Side-chain edits in a helical minibinder against FabR

A long, largely hydrophobic surface bordered by charged residues poses a twofold chemical problem: a binder must fit nonpolar side chains against it while placing its polar groups where they find partners or water. Here the surface belongs to the bacterial HTH-type transcriptional repressor FabR, and the binder is a 64-residue protein with two helices. All structures and binding outcomes below come from computation, and none has been measured.

Target sequence: FYRHFAELDELGLALVDEGGVALRQLMRQARKRIARNGSAISTSVDTFMEYLGNNSNLFRLMLRESTGVSKPFRTAIKAEIDHFVTELAADLARIADEENRPLSDSKLVADAMVTLVFNQGAEALDATPPEKEALKDKLKTELRMILVGSRTIARHKR

Starting binder sequence: MSEERREIFEEEMKAFEEMKKEFVKEFEKEDDDSDDGDDIIIAVIFLSIYSLLYRLEFIILFNS

Computed backbone of the complex, before any changes:
Amino acid sequence: FYRHFAELDELGLALVDEGGVALRQLMRQARKRIARNGSAISTSVDTFMEYLGNNSNLFRLMLRESTGVSKPFRTAIKAEIDHFVTELAADLARIADEENRPLSDSKLVADAMVTLVFNQGAEALDATPPEKEALKDKLKTELRMILVGSRTIARHKR
Amino acid sequence: MSEERREIFEEEMKAFEEMKKEFVKEFEKEDDDSDDGDDIIIAVIFLSIYSLLYRLEFIILFNS
Repeated sequence: FYRHFAELDELGLALVDEGGVALRQLMRQARKRIARNGSAISTSVDTFMEYLGNNSNLFRLMLRESTGVSKPFRTAIKAEIDHFVTELAADLARIADEENRPLSDSKLVADAMVTLVFNQGAEALDATPPEKEALKDKLKTELRMILVGSRTIARHKR
Repeated sequence: MSEERREIFEEEMKAFEEMKKEFVKEFEKEDDDSDDGDDIIIAVIFLSIYSLLYRLEFIILFNS
């Protein structure tokens, strides 16, 4: 006797396990590419867009549930993102200070960049190849503007 | 959800955080002299986003 629920649980765990493996390999790739090629913005954006191309179903699921009908899922997702943005902001502030290039409002920087990456990622899911290239270029420019703007404001707040 | 599955998830999260920490240490030692925004900040953001995506996948697929 098979129960479809047991099979669904096992499939769900396999998808999470496969996602973890893929994301760890992506982190190793990104690290190596940045170390060798030197363009952190370009490499990070290109690598993220490759991830979406290979793993679009999981990313679509996340986007759907973040705005979907299940209030417990929306609440859990929002809480996790908020906690993550807070932790990221602390990391960015520490790193920026250690580089002697402080950020203005690291919490806003973290929030803006995460929001922007997810939003542009969502647009990329159904984009044609030329549209995807345009989105990559746009995202690179937007991230750079936020970073430069934050550093410029920090230098002038004195 | 079984204790084994929870343990696997927690081990993966630790692995993500360790990989990020090692990257930051290596990149900070190498160079902070970029003209056009070749910045460790952007790399850290994307590496951190990958661990967030994994957490969100777990929440969605197995949250009850």

Each mutant is made from, and compared with, the best design so far, called the parent. Edits are always to the binder, and residues of FabR are marked as the target's.

The first mutant combines A43I and L53M, both in helix 2. Binder A43 only grazes target I34, A40 and S44, while binder L53 rests against target Y51, F59, M62 and F118. The calculation finds essentially no difference, and the parent stays. The new isoleucine packs against target I34 and A40, and the methionine gives up target M62 but reaches target F48 and L52. One set of nonpolar contacts seems to have been traded for a comparable one.

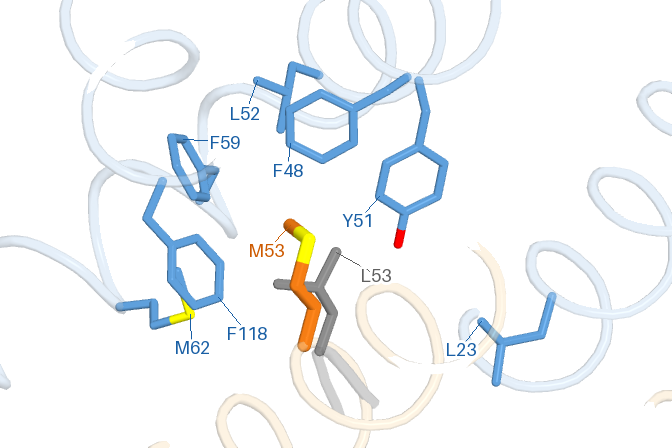
L53M with target F48, Y51, L52, F59, M62 and F118, showing the old side chain in gray, the new one in orange and target residues in blue. Each close-up shows one of several predicted models, with close polar atoms joined by dashes; the discussion ignores those that don't recur across predictions.

L56E changes a helix 2 leucine that lies among target M62, I77, E80, I81 and F118. The mutant is strongly disfavored by the calculation and is dropped. No reliable binding pose emerges, so new contacts cannot be assigned. A carboxylate here would probably have to shed water among nonpolar side chains, with the like charge of target E80 nearby.

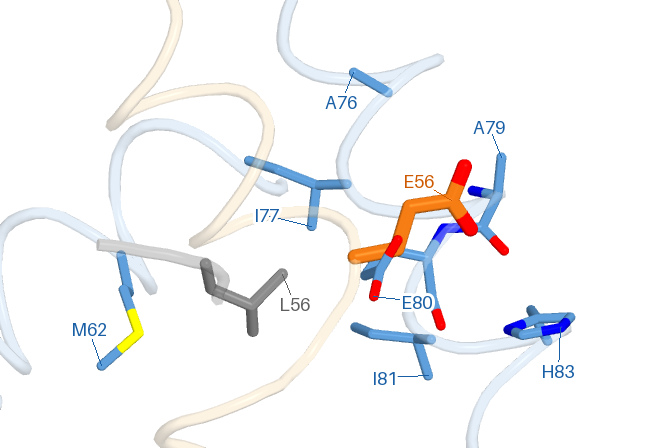
L56E, laid onto the parent's pose, with target M62, I77, E80 and I81.

A43L returns to the alanine at the fringe of target I34, A40 and S44. This mutant comes out ahead in the prediction and becomes the parent. The leucine packs against target I34, and helix 1 picks up contacts with target G12, V16 and G20. Added bulk is an incomplete explanation, since isoleucine also reaches that residue and brings no gain alongside L53M. Leucine's greater preference for helices may contribute.

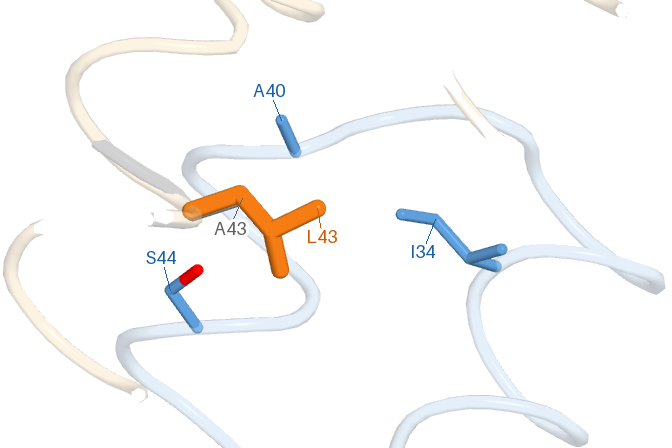
A43L with target I34, A40 and S44.

I45L and F46L alter neighbors in helix 2. Binder I45 touches target L88, L92 and M113, and binder F46 touches target S44, V45, F48, V117 and L143. The predicted effect is negative, and neither edit is kept. The leucine at 45 leaves target L88 and L92 for L143, while the leucine at 46 no longer reaches L143. Both remain hydrophobic, which suggests that shape and size matter here, although the cost cannot be divided between them.

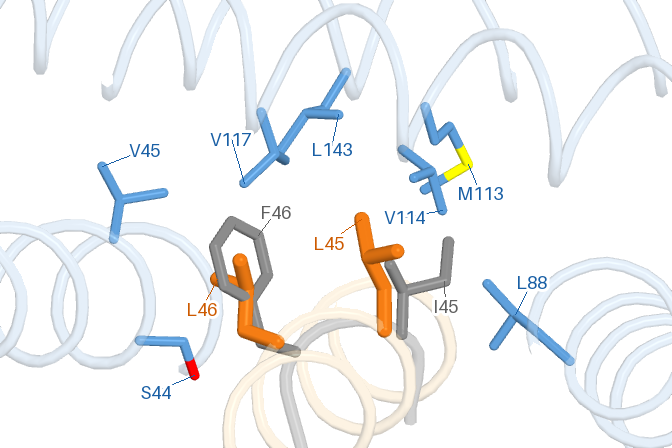
I45L and F46L with target S44, V45, L88, M113, V117 and L143.

The next mutant pairs E4K in helix 1 with L47G in helix 2. Binder E4 leans on target L13, and binder L47 on target M27. The pair is inferior by the score and is discarded. Lysine keeps the contact with target L13, whereas glycine has almost none with target M27. Glycine is the likelier cause, as it removes nonpolar surface and tends to destabilize helices, but it is not tested alone.

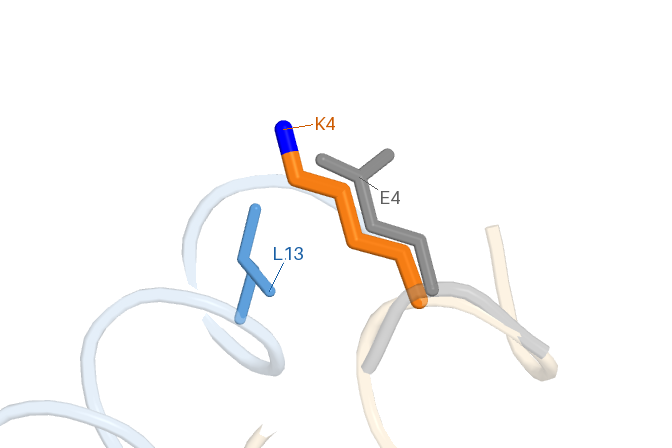
E4K with target L13.

M1H and E12H follow. Binder M1, at the chain's start, touches target D9. Binder E12, in helix 1, touches target G20 and forms a salt bridge with target R24, but also sits near the like charge of target D17. The calculation favors this mutant, and both edits pass into the parent. Binder H1 makes only glancing contact with target D9 and L13, while binder H12 hydrogen-bonds to target D17 and R24 and packs against G20 and V21. Histidine can both donate and accept hydrogen bonds, so it plausibly suits a spot between opposite charges, though the gain belongs to the pair.

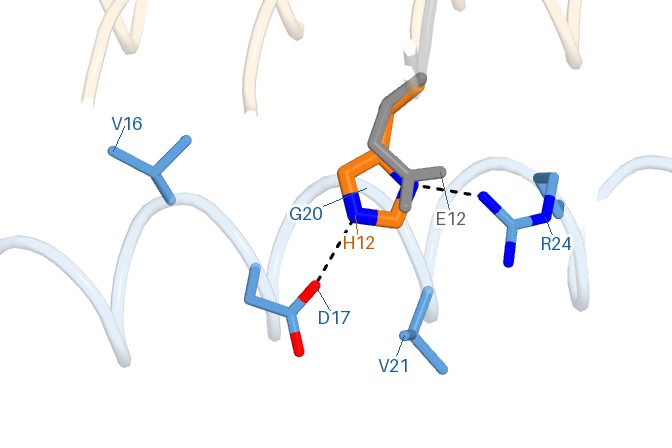
E12H with target D17, G20, V21 and R24.

D39E and N63W lie at opposite ends of helix 2. Binder D39 touches target A40, and binder N63, just beyond the helix, hardly reaches target F73. The predicted effect is positive, and this mutant takes over as the parent. The longer glutamate hydrogen-bonds to the backbone of target A40 and I41 and forms a salt bridge with target R144. The tryptophan covers target P72, F73 and A76. Better polar reach and a broad ring on a nonpolar patch could each help, and their shares are unresolved.

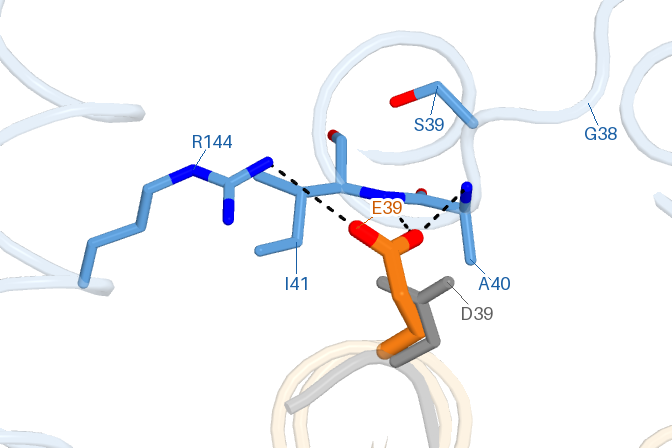
D39E with target A40, I41 and R144.

F46K replaces the phenylalanine set among target S44, V45, F48, V117 and L143. It comes out far behind in the prediction and is not retained. The binder shifts its pose, and the lysine forms a salt bridge with target D46 while touching target M49 and L143. The charged group apparently finds a partner only by leaving the ring's hydrophobic site, and the salt bridge does not make up for the move.

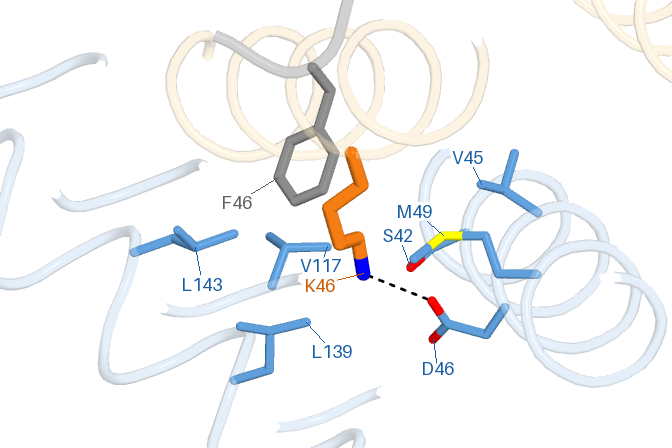
F46K with target V45, D46, M49, V117 and L143.

L52I changes the branching of a helix 2 side chain that meets target F84 and F118. The prediction is about level, so the parent is unchanged. Isoleucine keeps target F84 and loses F118, suggesting that this position tolerates a modest change in nonpolar shape.

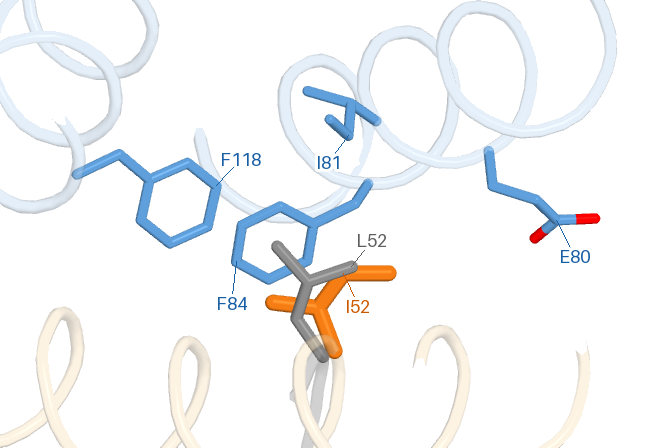
L52I with target F84 and F118.

D38I and I41L sit near the start of helix 2. Binder D38 touches target L147 and pairs with target R151, while binder I41 contacts target L92, L103 and L147. The calculation shows no clear preference, and the edits are set aside. The isoleucine at 38 packs against target I41, R144, L147 and V148, and the leucine at 41 adds target I95. The salt bridges of binder positions 38 and 39 both disappear, so the extra packing may simply offset them.

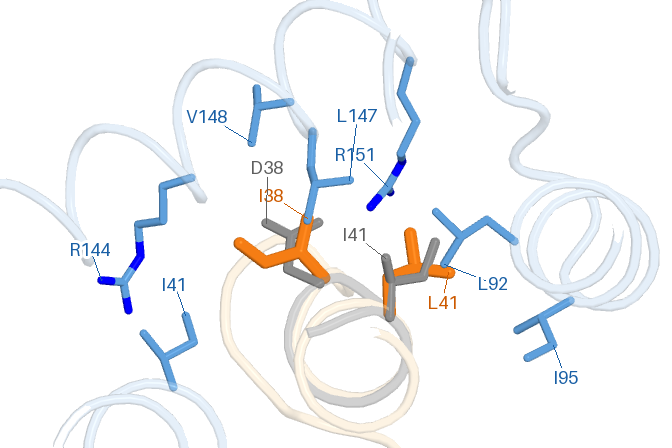
D38I and I41L with target I41, L92, I95, R144, L147, V148 and R151.

F16L and S51I edit one residue in each helix. Binder F16 spans target L23, R24 and M27, and binder S51 just brushes target L23. By the score the mutant is markedly inferior, and it is abandoned. Both new side chains pack against target L23, and position 16 loses target R24 and M27. The smaller leucine may cover too little surface, or the isoleucine may crowd a space suited to serine.

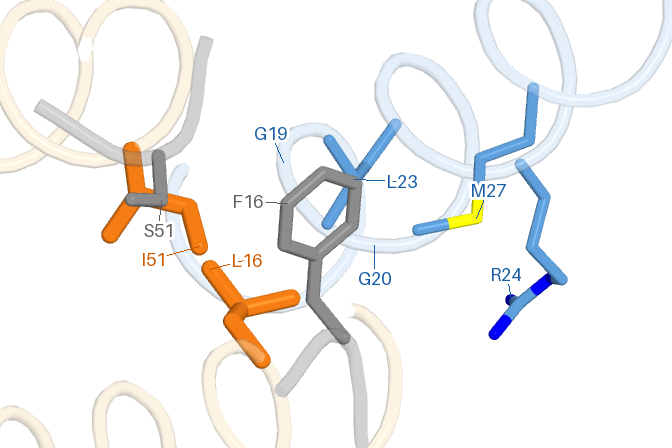
F16L and S51I with target L23, R24 and M27.

In the mutant carrying K20W and I59Y, the replaced helix 1 lysine touches target M27, and the replaced helix 2 isoleucine touches target I77 and E80. The predicted effect is strongly negative, and the parent stands. The pose moves, with tryptophan against target L23 and tyrosine against target F73, A76 and I77, and the binder's first residue loses target D9. One or both rings may be too large for the original arrangement.

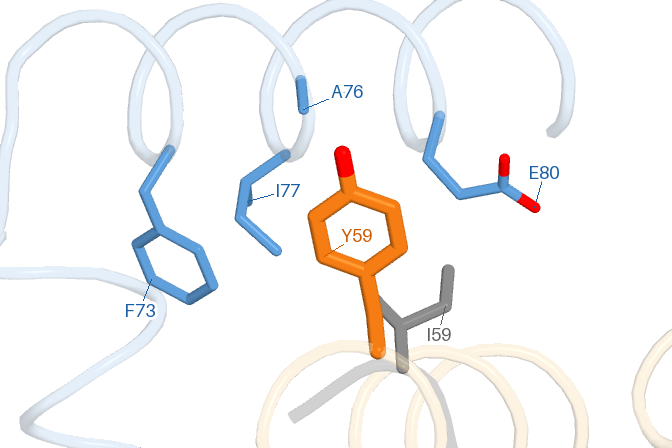
I59Y with target F73, A76, I77 and E80.

I45Y and S48Y fall on successive turns of helix 2, where binder I45 meets target L88, L92 and M113 and binder S48 meets target F84. The calculation heavily disfavors the pair, which is not carried forward. The tyrosine at 45 hydrogen-bonds to the backbone of target M113 and touches V117 and L143, but leaves L88 and L92. The tyrosine at 48 lies along target F84, E87 and L88 and hydrogen-bonds to target D91. These contacts do not account for the large predicted loss, though crowding is possible. As in the mutant containing I45L, position 45 has lost both target L88 and L92.

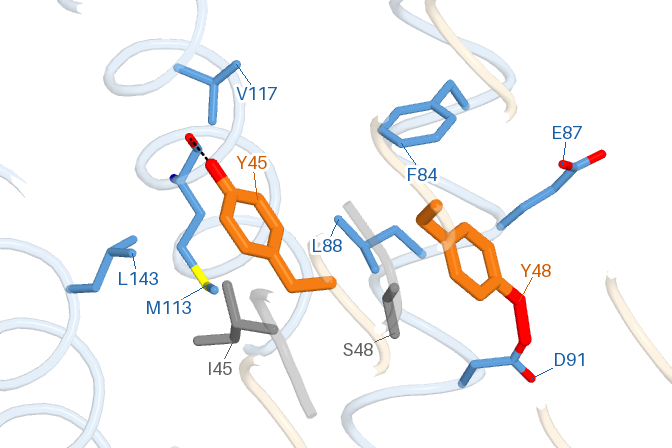
I45Y and S48Y with target F84, E87, L88, D91, M113, V117 and L143.

I41L is next made alone, replacing the isoleucine that contacts target L92, L103 and L147. It ties with the parent in the prediction and is not adopted. Leucine preserves those contacts and adds target I95, so either isomer seems to serve. By inference, D38I also has little net effect in the earlier pair.

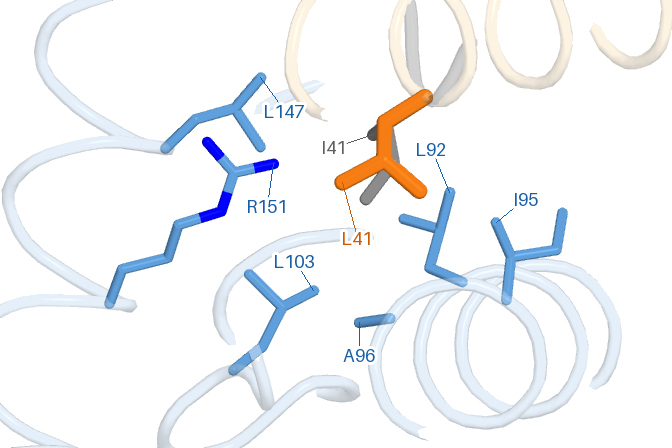
I41L with target L92, I95, L103 and L147.

E39Q and F62K edit both ends of helix 2. Binder E39 bonds to the backbone of target A40 and I41 and pairs with target R144, while binder F62 rests on target G12 and V16. The predicted effect is neutral, leaving the parent in place. Glutamine retains the backbone hydrogen bonds without the salt bridge, and lysine makes no lasting target contact. Unless the edits compensate for each other, neither the charge at 39 nor the ring at 62 appears essential.

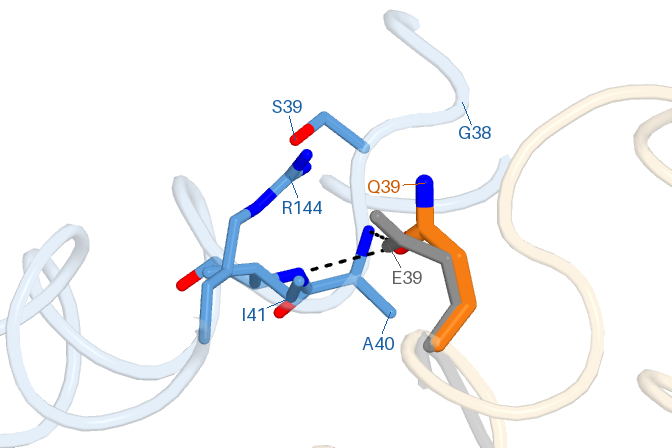
E39Q with target A40, I41 and R144.

S34D alters a serine in the binder's connecting loop that has no persistent contact with the target. The calculation is indifferent, and the serine stays. Aspartate only skims target R101, probably too loosely for the opposite charges to matter.

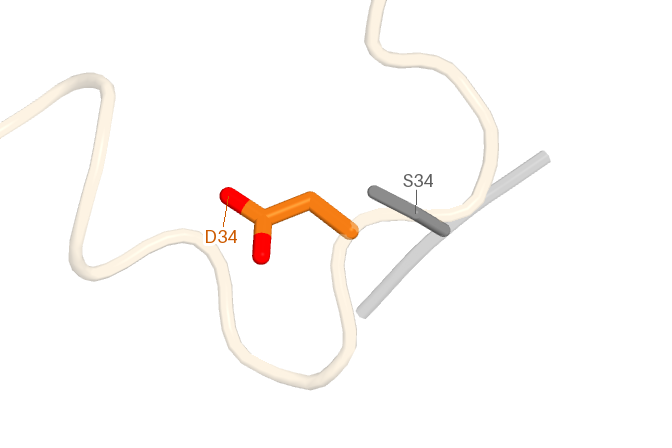
S34D, with no target residue close enough to be drawn.

K20I and I49Y replace the helix 1 lysine on target M27 and a helix 2 isoleucine lying among target F48, F84 and V117. The mutant falls well behind in the prediction, by a wide margin, and is rejected. Its pose is too uncertain for contacts to be read. Tyrosine may bring excess bulk and an unpaired hydroxyl into a nonpolar site, but position 20 cannot be excluded, since both mutants that replace this lysine fare badly.

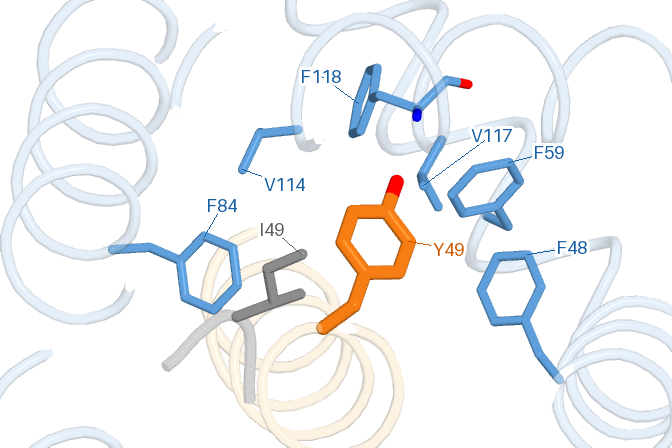
I49Y with target F48, F84, V117 and F118.

The best design overall is the mutant that introduces D39E and N63W, which also inherits A43L, M1H and E12H. It is far superior to the starting binder by the score, and its interface is predicted with confidence.

Final binder sequence: HSEERREIFEEHMKAFEEMKKEFVKEFEKEDDDSDDGDEIIILVIFLSIYSLLYRLEFIILFWS

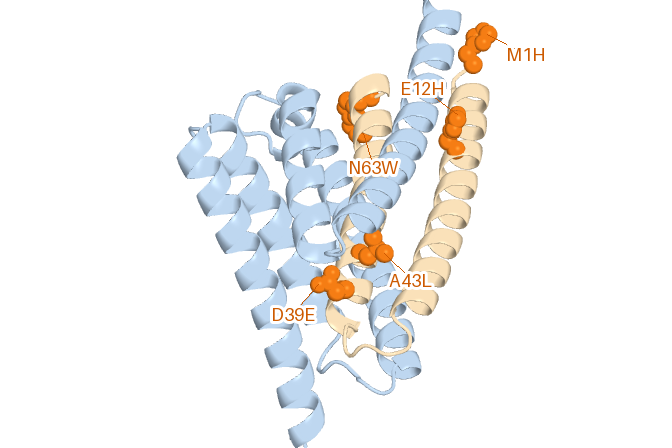
The final complex, with the target in pale blue, the binder in pale orange and side chains that differ from the start as orange spheres.

For FabR, the predictions favor a closely fitted hydrophobic face on helix 2. Binder F46 supplies a ring against target F48, V117 and L143, and binder L56 an aliphatic side chain against target M62, I77 and I81. Charge at either position is strongly disfavored. Paired edits also argue, less directly, for keeping medium-sized aliphatic residues at binder positions 45, 47, 49 and 59, small serines at 48 and 51, and F16 and K20 in helix 1. Binder positions 41 and 52 accept either leucine or isoleucine.

The predicted gains lie around this core. Leucine is favored at binder position 43, near target I34. So is histidine at 12, between target D17 and R24, in combination with H1. A long hydrogen-bonding side chain at 39, by the backbone of target A40 and I41, is favored together with tryptophan at 63, over target P72 and F73. The predictions argue against buried charges, glycine within helix 2 and large rings added to already occupied parts of the interface, even when they bring new hydrogen bonds.